A tryptophan, set in a loop between two helices, is the most distinctive residue of this site on ATP23, a mitochondrial inner membrane protease from Chlorophyta. Our binder was a miniprotein of 67 residues. All the structures here are models, and every gain, loss or tie is a computed estimate, not a measurement.

The target's sequence: MSASSSSPSASASASGADASASGPTPVPASFRRCEQWVEKSMASPVVRFLREKLAEAGCSVEPHPERAPFFHVRHCDQSVAGGFVPTEGVVVCHNHLTSKEEVEHALAHELIHAYDHCRAKNLDWTDCKHHACSEVRAAALSGDCSWKQELLRGRMGLSAQFRSCVRRRAVLSCELNPNCGSTVGARRAVDAVFEKCIADTDPFDRLP

The starting binder's sequence: MKKYKIKLPKDDNDKVITKEEQIEKIKKKLKKLVKEYKKDGGKDEKIKKEIYFLDSLFGGKLLSLLL

In silico complex, binder last:
């Protein structure tokens, strides 16, 4: 809350406060757009539902005067839409997101990771199969692998196209985990957990 | 609310530590790997990849401070 655009005074030699407080910090336009898209996405049905379920599970992500913010907009060097940081919360990468829809899907994806972190006492993010399980769930539940219109028309199901997308995205994420060993190792881990983890739609009753 | 175990094929073992303990274990491993990486002259790509992965669990902020 310390955004101080300095306000130049019309008074002549009065003060130098104008110079010291004049410019806003140099914030890219993409950062401001992403902040607005994050705020709007908080009202979307999936993101709101996940936030409610996190609170019910004892891990509220709602603003609170005694807690640091849970949602962060950052510049990200890796080419990813965002991330879940166990010690900080959800990060969205403004330099890799170009629409509100992408931001909404990224928020849902990372909130699924937050939900898994909250509900599961044995989740180890360095373990390739644990990581793969959460990536399968996040890809399946975030909307990234399904056209929204098919979901709205009630074509919910585990079609070969949908399952192929979920598998592919989970493998890509797990390739970043060195404990998976390689692309082959990431594929093996995803395939080993796929059926159990894609069937686990908690907190949803079914694929959203 | 009672926490649940994620049900995974065959790797769902019973050795469980708290999330805070897991985070501290990861932080300690990251610091050890960075020291090893620097001592080796920054040439071990396997250590570098593991450093980046563990740092990503902290939002990518720790690596820039360590390098």
């Amino acid at each position: 809350m310390s955004a101080s655009s300095s306000s130049p005074s019309a008074s002549a030699s009065a003060s130098g406060a104008d110079a010291s407080a004049s410019g806003p910090t140099p914030v890219p336009a993409s950062f401001r757009r992403c902040e607005q898209w994050v705020e709007k996405s908080m009202a979307s049905p999936v993101v709101r539902f996940l936030r409610e379920k996190l609170a019910e599970a004892g891990c509220s992500v709602e603003p609170h005067p005694e807690r640091a913010p849970f949602f962060h907009v950052r510049h990200c060097d890796q080419s990813v839409a965002g991330g879940f940081v166990p010690t900080e919360g959800v990060v969205v990468c403004h330099n890799h997101l170009t629409s509100k829809e992408e931001v909404e899907h990224a928020l849902a994806h990372e909130l699924i990771h937050a939900y898994d972190h909250c509900r599961a006492k044995n989740l180890d993010w360095t373990d390739c199969k644990h990581h793969a399980c959460s990536e399968v769930r996040a890809a399946a539940l975030s909307g990234d692998c399904s056209w929204k219109q098919e979901l709205l028309r009630g074509r919910m199901g585990l079609s070969a196209q949908f399952r192929s997308c979920v598998r592919r995205r989970a493998v890509l994420s797990c390739e970043l985990n060195p404990n998976c060993g390689s692309t082959v190792g990431a594929r093996r881990a995803v395939d080993a957990v796929f059926e159990k983890c894609i069937a686990d739609t908690d907190p949803f009753d079914r694929l959203p | 609310m009672k926490k649940y175990k994620i049900k995974l094929p065959k790797d769902d073992n019973d050795k469980v530590i708290t999330k805070e303990e897991q985070i501290e274990k990861i932080k300690k491993k990251l610091k050890k790997l960075v020291k090893e990486y620097k001592k080796d002259g920054g040439k071990d790509e396997k250590i570098k990849k593991e450093i980046y992965f563990l740092d990503s669990l902290f939002g990518g902020k720790l690596l820039s401070l360590l390098l």

In the starting model, the binder's N-terminal loop ran along the target's Cys118 to Leu123. Its first helix reached the target's His117, and its second lay against Trp125, that tryptophan, and Pro178.

The first candidate carried F53I, L57R and K61R, and it scored below the starting design. In the binder's second helix, Phe53 had rested on the target's Thr126, Asn177 and Pro178, and Leu57 on Trp125. Lys61, in the third helix, had been near the target's like-charged Arg74. No reliable pose emerged. Losing a ring and putting charge at a nonpolar contact were both plausible costs, but they could not be separated.

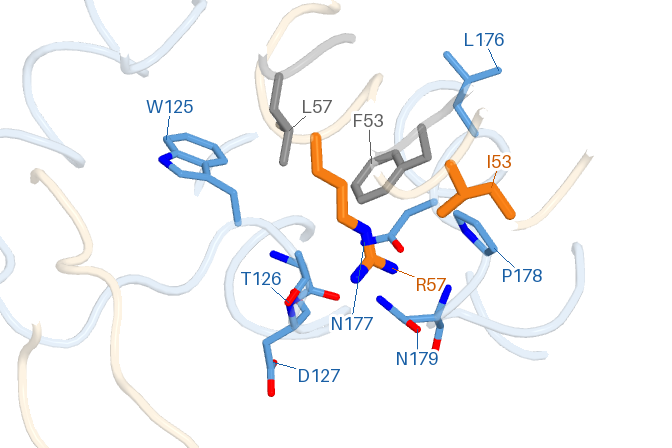
L57R and F53I are laid onto the earlier pose near the target's Trp125, Thr126 and Pro178, with old side chains gray, new ones orange and target residues blue. In every panel, a dashed line is a polar contact in that particular model; only those that persist from model to model count as bonds in the text.

With P9E and S56I, predicted affinity fell. Pro9, in the binder's loop, had sat against the target's Val193, while Ser56 in the second helix only grazed Val85. The model could not place this candidate with confidence. Glutamate may have been a poor partner for a valine, though the bulkier residue at 56 could also have mattered.

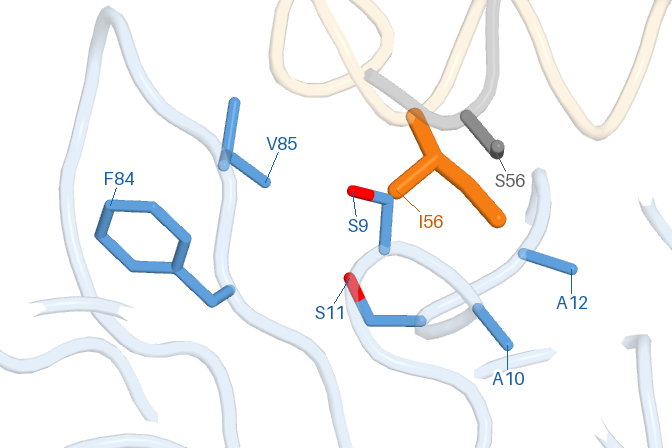
S56I is shown with the target's Phe84 and Val85.

The pair K19A and F53Y was predicted to be deleterious. Lys19, in the binder's first helix, had leaned on the target's His117 and hydrogen-bonded to the backbone of Ala120 and Lys121. An alanine side chain cannot make such bonds, while tyrosine added a hydroxyl to the ring at 53. Without a dependable pose, neither could be singled out.

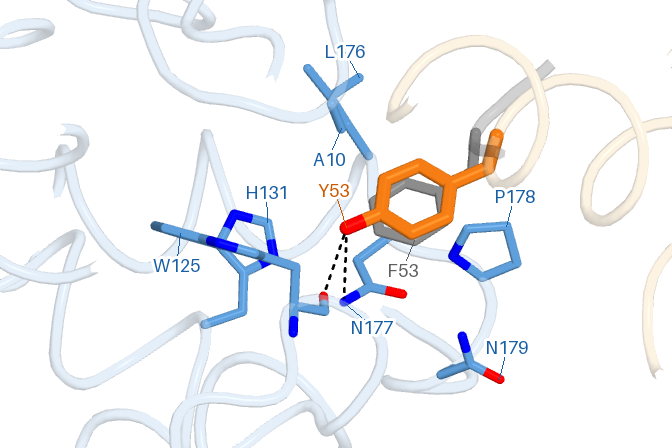
F53Y is shown with the target's Trp125, Asn177 and Pro178.

Next came I23A, F53Y and F58Y, which together were predicted to be roughly neutral. The binder shifted, and Tyr53 hydrogen-bonded to the target's Asn177 and the backbone of Trp125 while still resting on Pro178. Tyr58, in the second helix, kept phenylalanine's contact with the target's Thr87. Ala23, in the first, lost isoleucine's contact with that threonine, and the binder's Lys49 left Pro178. Gains and losses may have cancelled, and the starting design remained the running best.

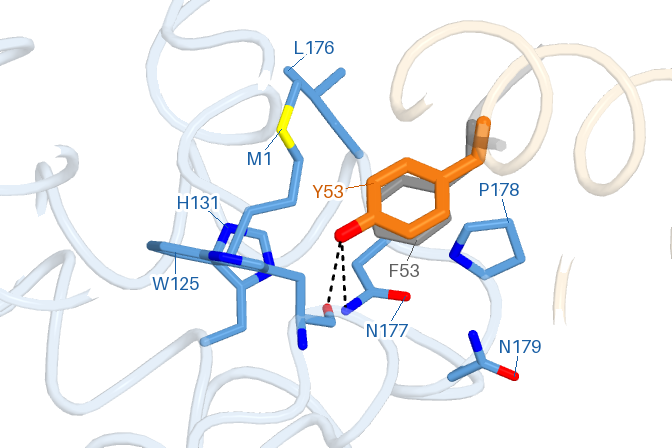
F53Y is shown among the target's Trp125, Leu176, Asn177 and Pro178.

K19P, on its own, weakened the modelled interaction. No convincing pose was found. Proline cannot donate hydrogen bonds, so a reasonable inference is that this design relied on its lysine to hold the target's backbone at Ala120 and Lys121.

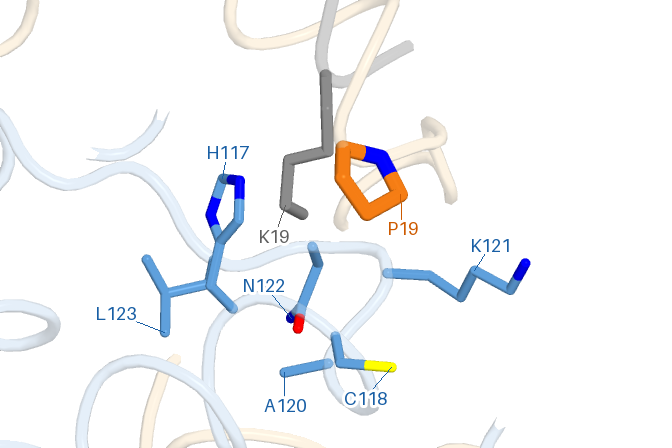
K19P is shown beside the target's His117, Ala120 and Lys121.

A candidate combining D11E, K19L and Q22V also scored below the running best. Asp11, in the binder's loop, had been close to the target's Asp127, and glutamate kept that like charge. Gln22, in the first helix, had only brushed the target's Leu123 and Asp124. The pose was uncertain, but leucine again removed the side-chain hydrogen bonds at 19, which may have contributed.

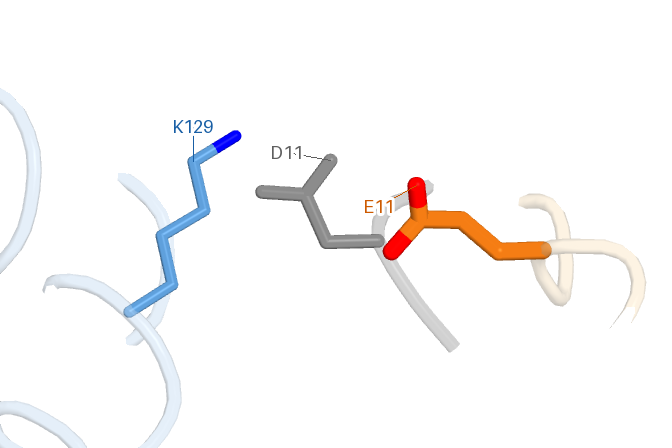
D11E is laid onto the earlier pose near the target's Lys129.

Predicted affinity fell with I6Q, L8I and G59A. In the binder's loop, Ile6 had nestled against the target's Ala120 and Leu123, and Leu8 against Lys129, His130, Cys133 and Val193. Gly59 had hardly met the target's Arg74 and Val85. Making one nonpolar contact polar and reshaping another might have loosened the loop, but there was no trustworthy pose to check.

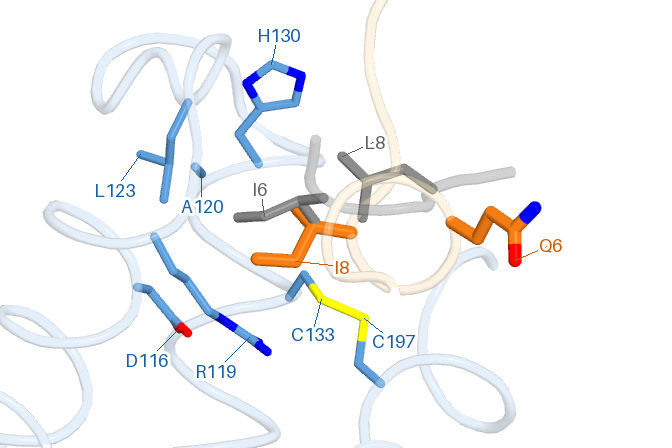
L8I and I6Q are shown with the target's Ala120, Leu123, His130 and Cys133.

The replacements K10Y, Q22R and L57M were predicted to be beneficial. Lys10, in the binder's loop, had scarcely reached the target's Lys129. Tyr10 settled among the target's Ala120, Leu123, His130 and Cys133 and hydrogen-bonded to Asp116, a setting that suits a ring with a polar tip. Arg22 lay against the target's Asp124. The flexible Met57 kept the contact with Trp125, added Thr126, and bonded through its backbone to Thr87.

The pose moved too. The binder's Ile6 reached the target's Lys196, Ala199 and Asp200, while Met1, Tyr4 and Lys5 gave up contacts. The credit belonged to the three replacements jointly, and all were carried into the new running best.

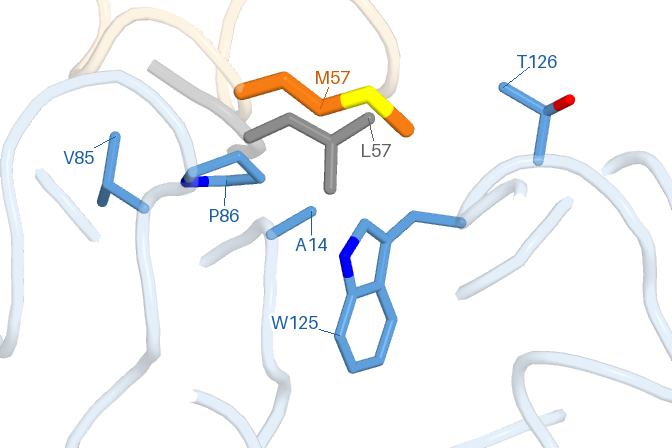
L57M is shown with the target's Pro86, Trp125 and Thr126.

On that background, K19P with K29R made the modelled interaction stronger. Pro19 still rested on the target's His117 but lost lysine's bonds to the backbone of His117 and Ala120. The binder's Arg22 now left Asp124 and hydrogen-bonded to His117, at both backbone and side chain. Further along the first helix, Arg29 bonded to the target's Asn179, where lysine had found no lasting partner. The binder's Ile17 also paired its backbone with the target's Lys121, although Ile6 slipped off Lys196 and Ile23 off Thr87.

Why had proline fared differently this time? Perhaps Arg22 had taken over lysine's job, or perhaps Arg29 outweighed a cost. Both replacements joined the running best.

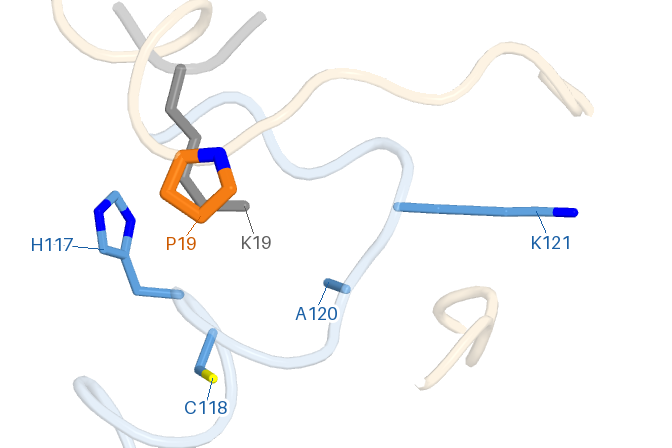
K19P is shown with the target's His117, Cys118, Ala120 and Lys121.

With E50S alone, predicted affinity fell sharply. Glu50, in the binder's second helix, had been hydrogen-bonding to the target's Asn179. Serine made only glancing contact with Pro178 and Asn179, and the return of the binder's Ile23 to Thr87 did not compensate. The position seemed to need a hydrogen-bond acceptor with glutamate's reach.

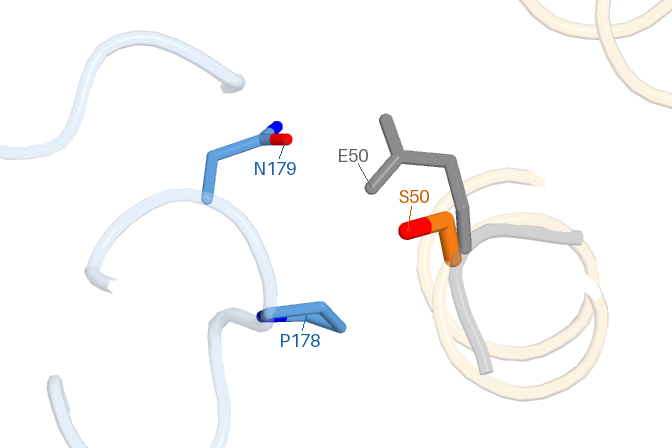
E50S is shown beside the target's Pro178 and Asn179.

The candidate with Y10R and R22K scored far below the running best. The binder's Tyr10 had been lying against the target's His130 and Cys133, and Arg22 bonding to the His117 side chain and the backbone of His117, Ala120 and Leu123. No credible pose remained. Lysine keeps the charge but lacks arginine's broad fan of donors, and arginine differs greatly in shape from tyrosine, so either replacement could have been costly.

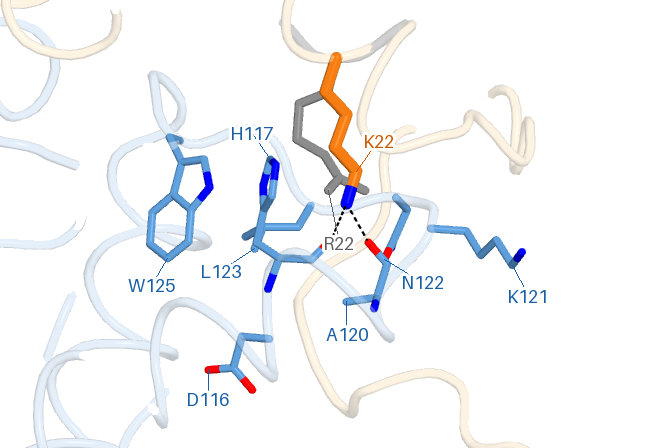
R22K is shown with the target's His117, Ala120, Leu123 and Trp125.

V16I, a single replacement in the binder's loop, raised predicted affinity. Valine and isoleucine alike only skimmed the target's Lys121, so direct contact did not explain it. Elsewhere in the loop, Ile6 regained the target's Lys196, the backbone of Pro9 bonded to His130, and Tyr10 paired its backbone with that of Lys121. The larger side chain may have helped arrange the loop. This became the running best.

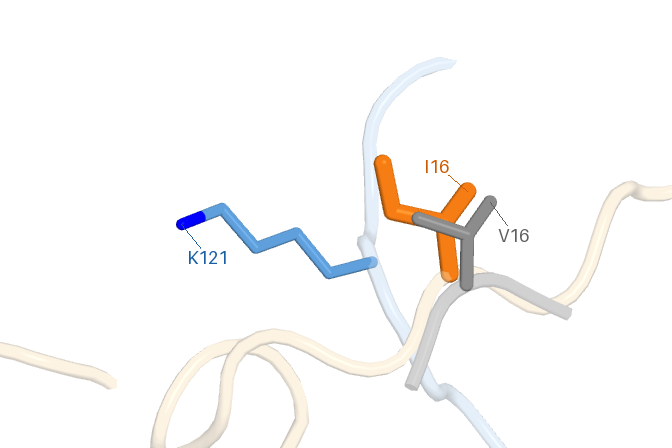
V16I is shown beside the target's Lys121.

Together, I26V and E50A were predicted to be strongly deleterious. Ile26, in the binder's first helix, had been in only marginal contact with the target's Thr126, while Glu50 held its bond to Asn179. The model gave no secure pose. Alanine cannot make that bond, which fitted the result with serine, although a cost from the valine could not be excluded.

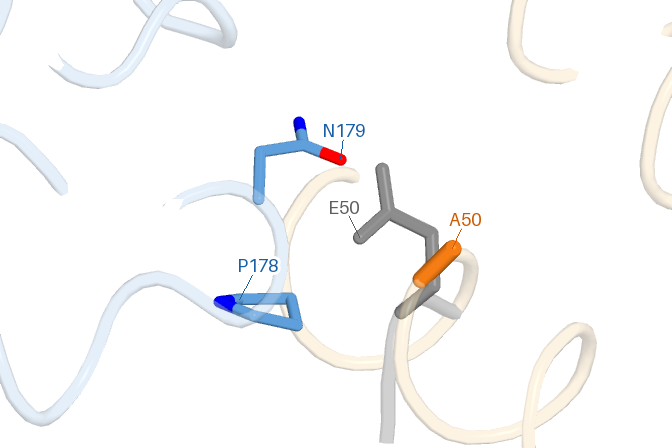
E50A is shown with the target's Pro178 and Asn179.

The modelled interaction became much weaker with F53L. The binder's Phe53 had covered the target's Thr126, Asn177 and Pro178, and with leucine the pose became unreliable. Aromatic rings stack well on proline, so greasiness alone was probably not enough. That reading agreed with the earlier candidates, in which tyrosine had once been accommodated and isoleucine had been part of a decline.

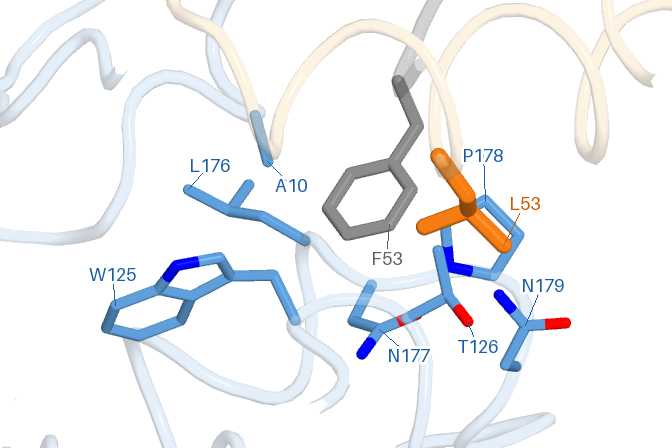
F53L is laid onto the earlier pose near the target's Thr126, Asn177 and Pro178.

Predicted affinity dropped steeply with Y10N, S56V and K61Y. The binder's Tyr10 had bonded to the target's Asp116 and filled the space among Ala120, Leu123, His130, Cys133 and Ser134. Lys61, though still near the target's Arg74, had a salt bridge to Glu88, and Ser56 remained at the fringe of Val85. No pose could be trusted. The shorter asparagine and the lost charge were both possible causes.

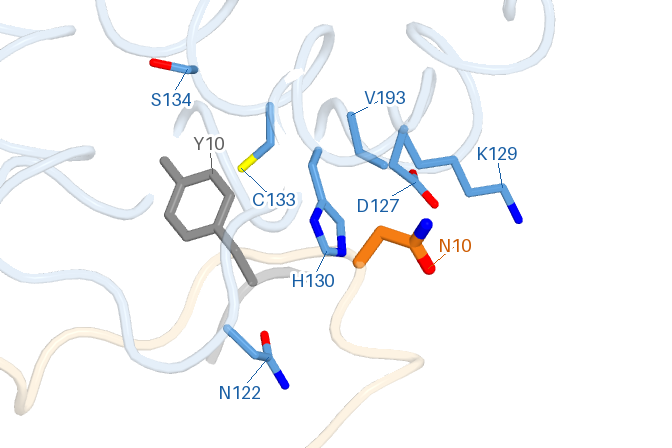
Y10N is laid onto the earlier pose near the target's His130, Cys133 and Ser134.

R22Q, Y52F and S56A scored far below the running best. Gln22 bonded to the target's backbone at Leu123 and Trp125 and lay against Asp124, but it lost arginine's hold on His117 and Ala120. In the second helix, position 52 had no lasting target contact either way, and 56 stayed peripheral. As the pose shifted, the binder's Lys5 and Ile6 gained bonds to the target's Cys118 and Arg119, but Ile6 left Lys196 and Leu8 left Cys133 and Cys197. Losing arginine was the likeliest cause, though it was not tested alone.

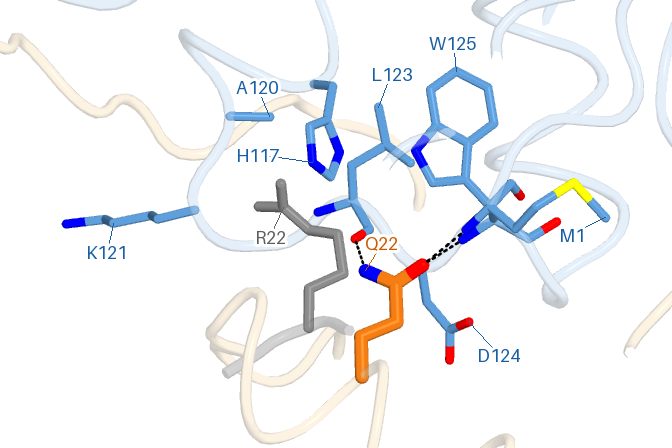
R22Q is shown with the target's His117, Ala120, Leu123, Asp124 and Trp125.

The best design overall was therefore the one carrying K10Y, V16I, K19P, Q22R, K29R and L57M. It scored far above the start, and its interface was predicted with confidence.

Its sequence: MKKYKIKLPYDDNDKIITPEERIEKIKKRLKKLVKEYKKDGGKDEKIKKEIYFLDSMFGGKLLSLLL

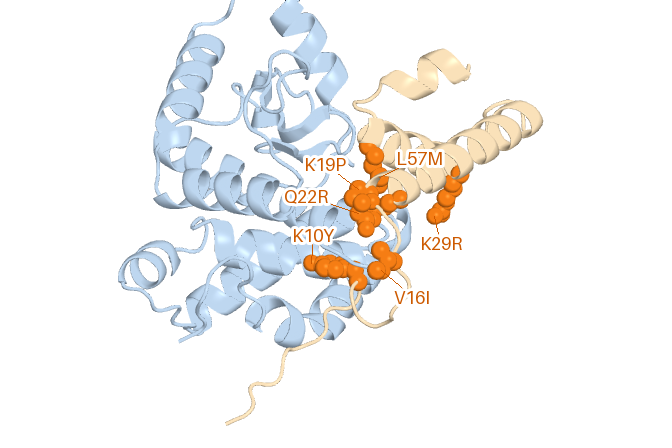
The final complex is shown with the target pale blue, the binder pale orange and the side chains that differ from the start as orange spheres.

So what did this target want? In the binder's loop, the predictions favored tyrosine at 10, reaching the target's Asp116 beside His130 and Cys133. They kept nonpolar residues at 6, 8 and 9, against the target's surface from Val193 to Asp200, and preferred isoleucine to valine at 16. In the first helix, they favored arginines at 22 and 29, bonding to the target's His117 region and Asn179. In the second, they favored glutamate at 50 for Asn179, an aromatic ring at 53 for Pro178, and methionine at 57 for Trp125. Several of these preferences came from grouped replacements and are less certain individually.

The clearest things to avoid, by these predictions, were shortening the binder's Glu50, trading the Phe53 ring for leucine, and putting proline at 19 with nothing to take over lysine's hydrogen bonds. Every candidate that gave up Tyr10 or Arg22 also scored far lower, always in the company of other replacements.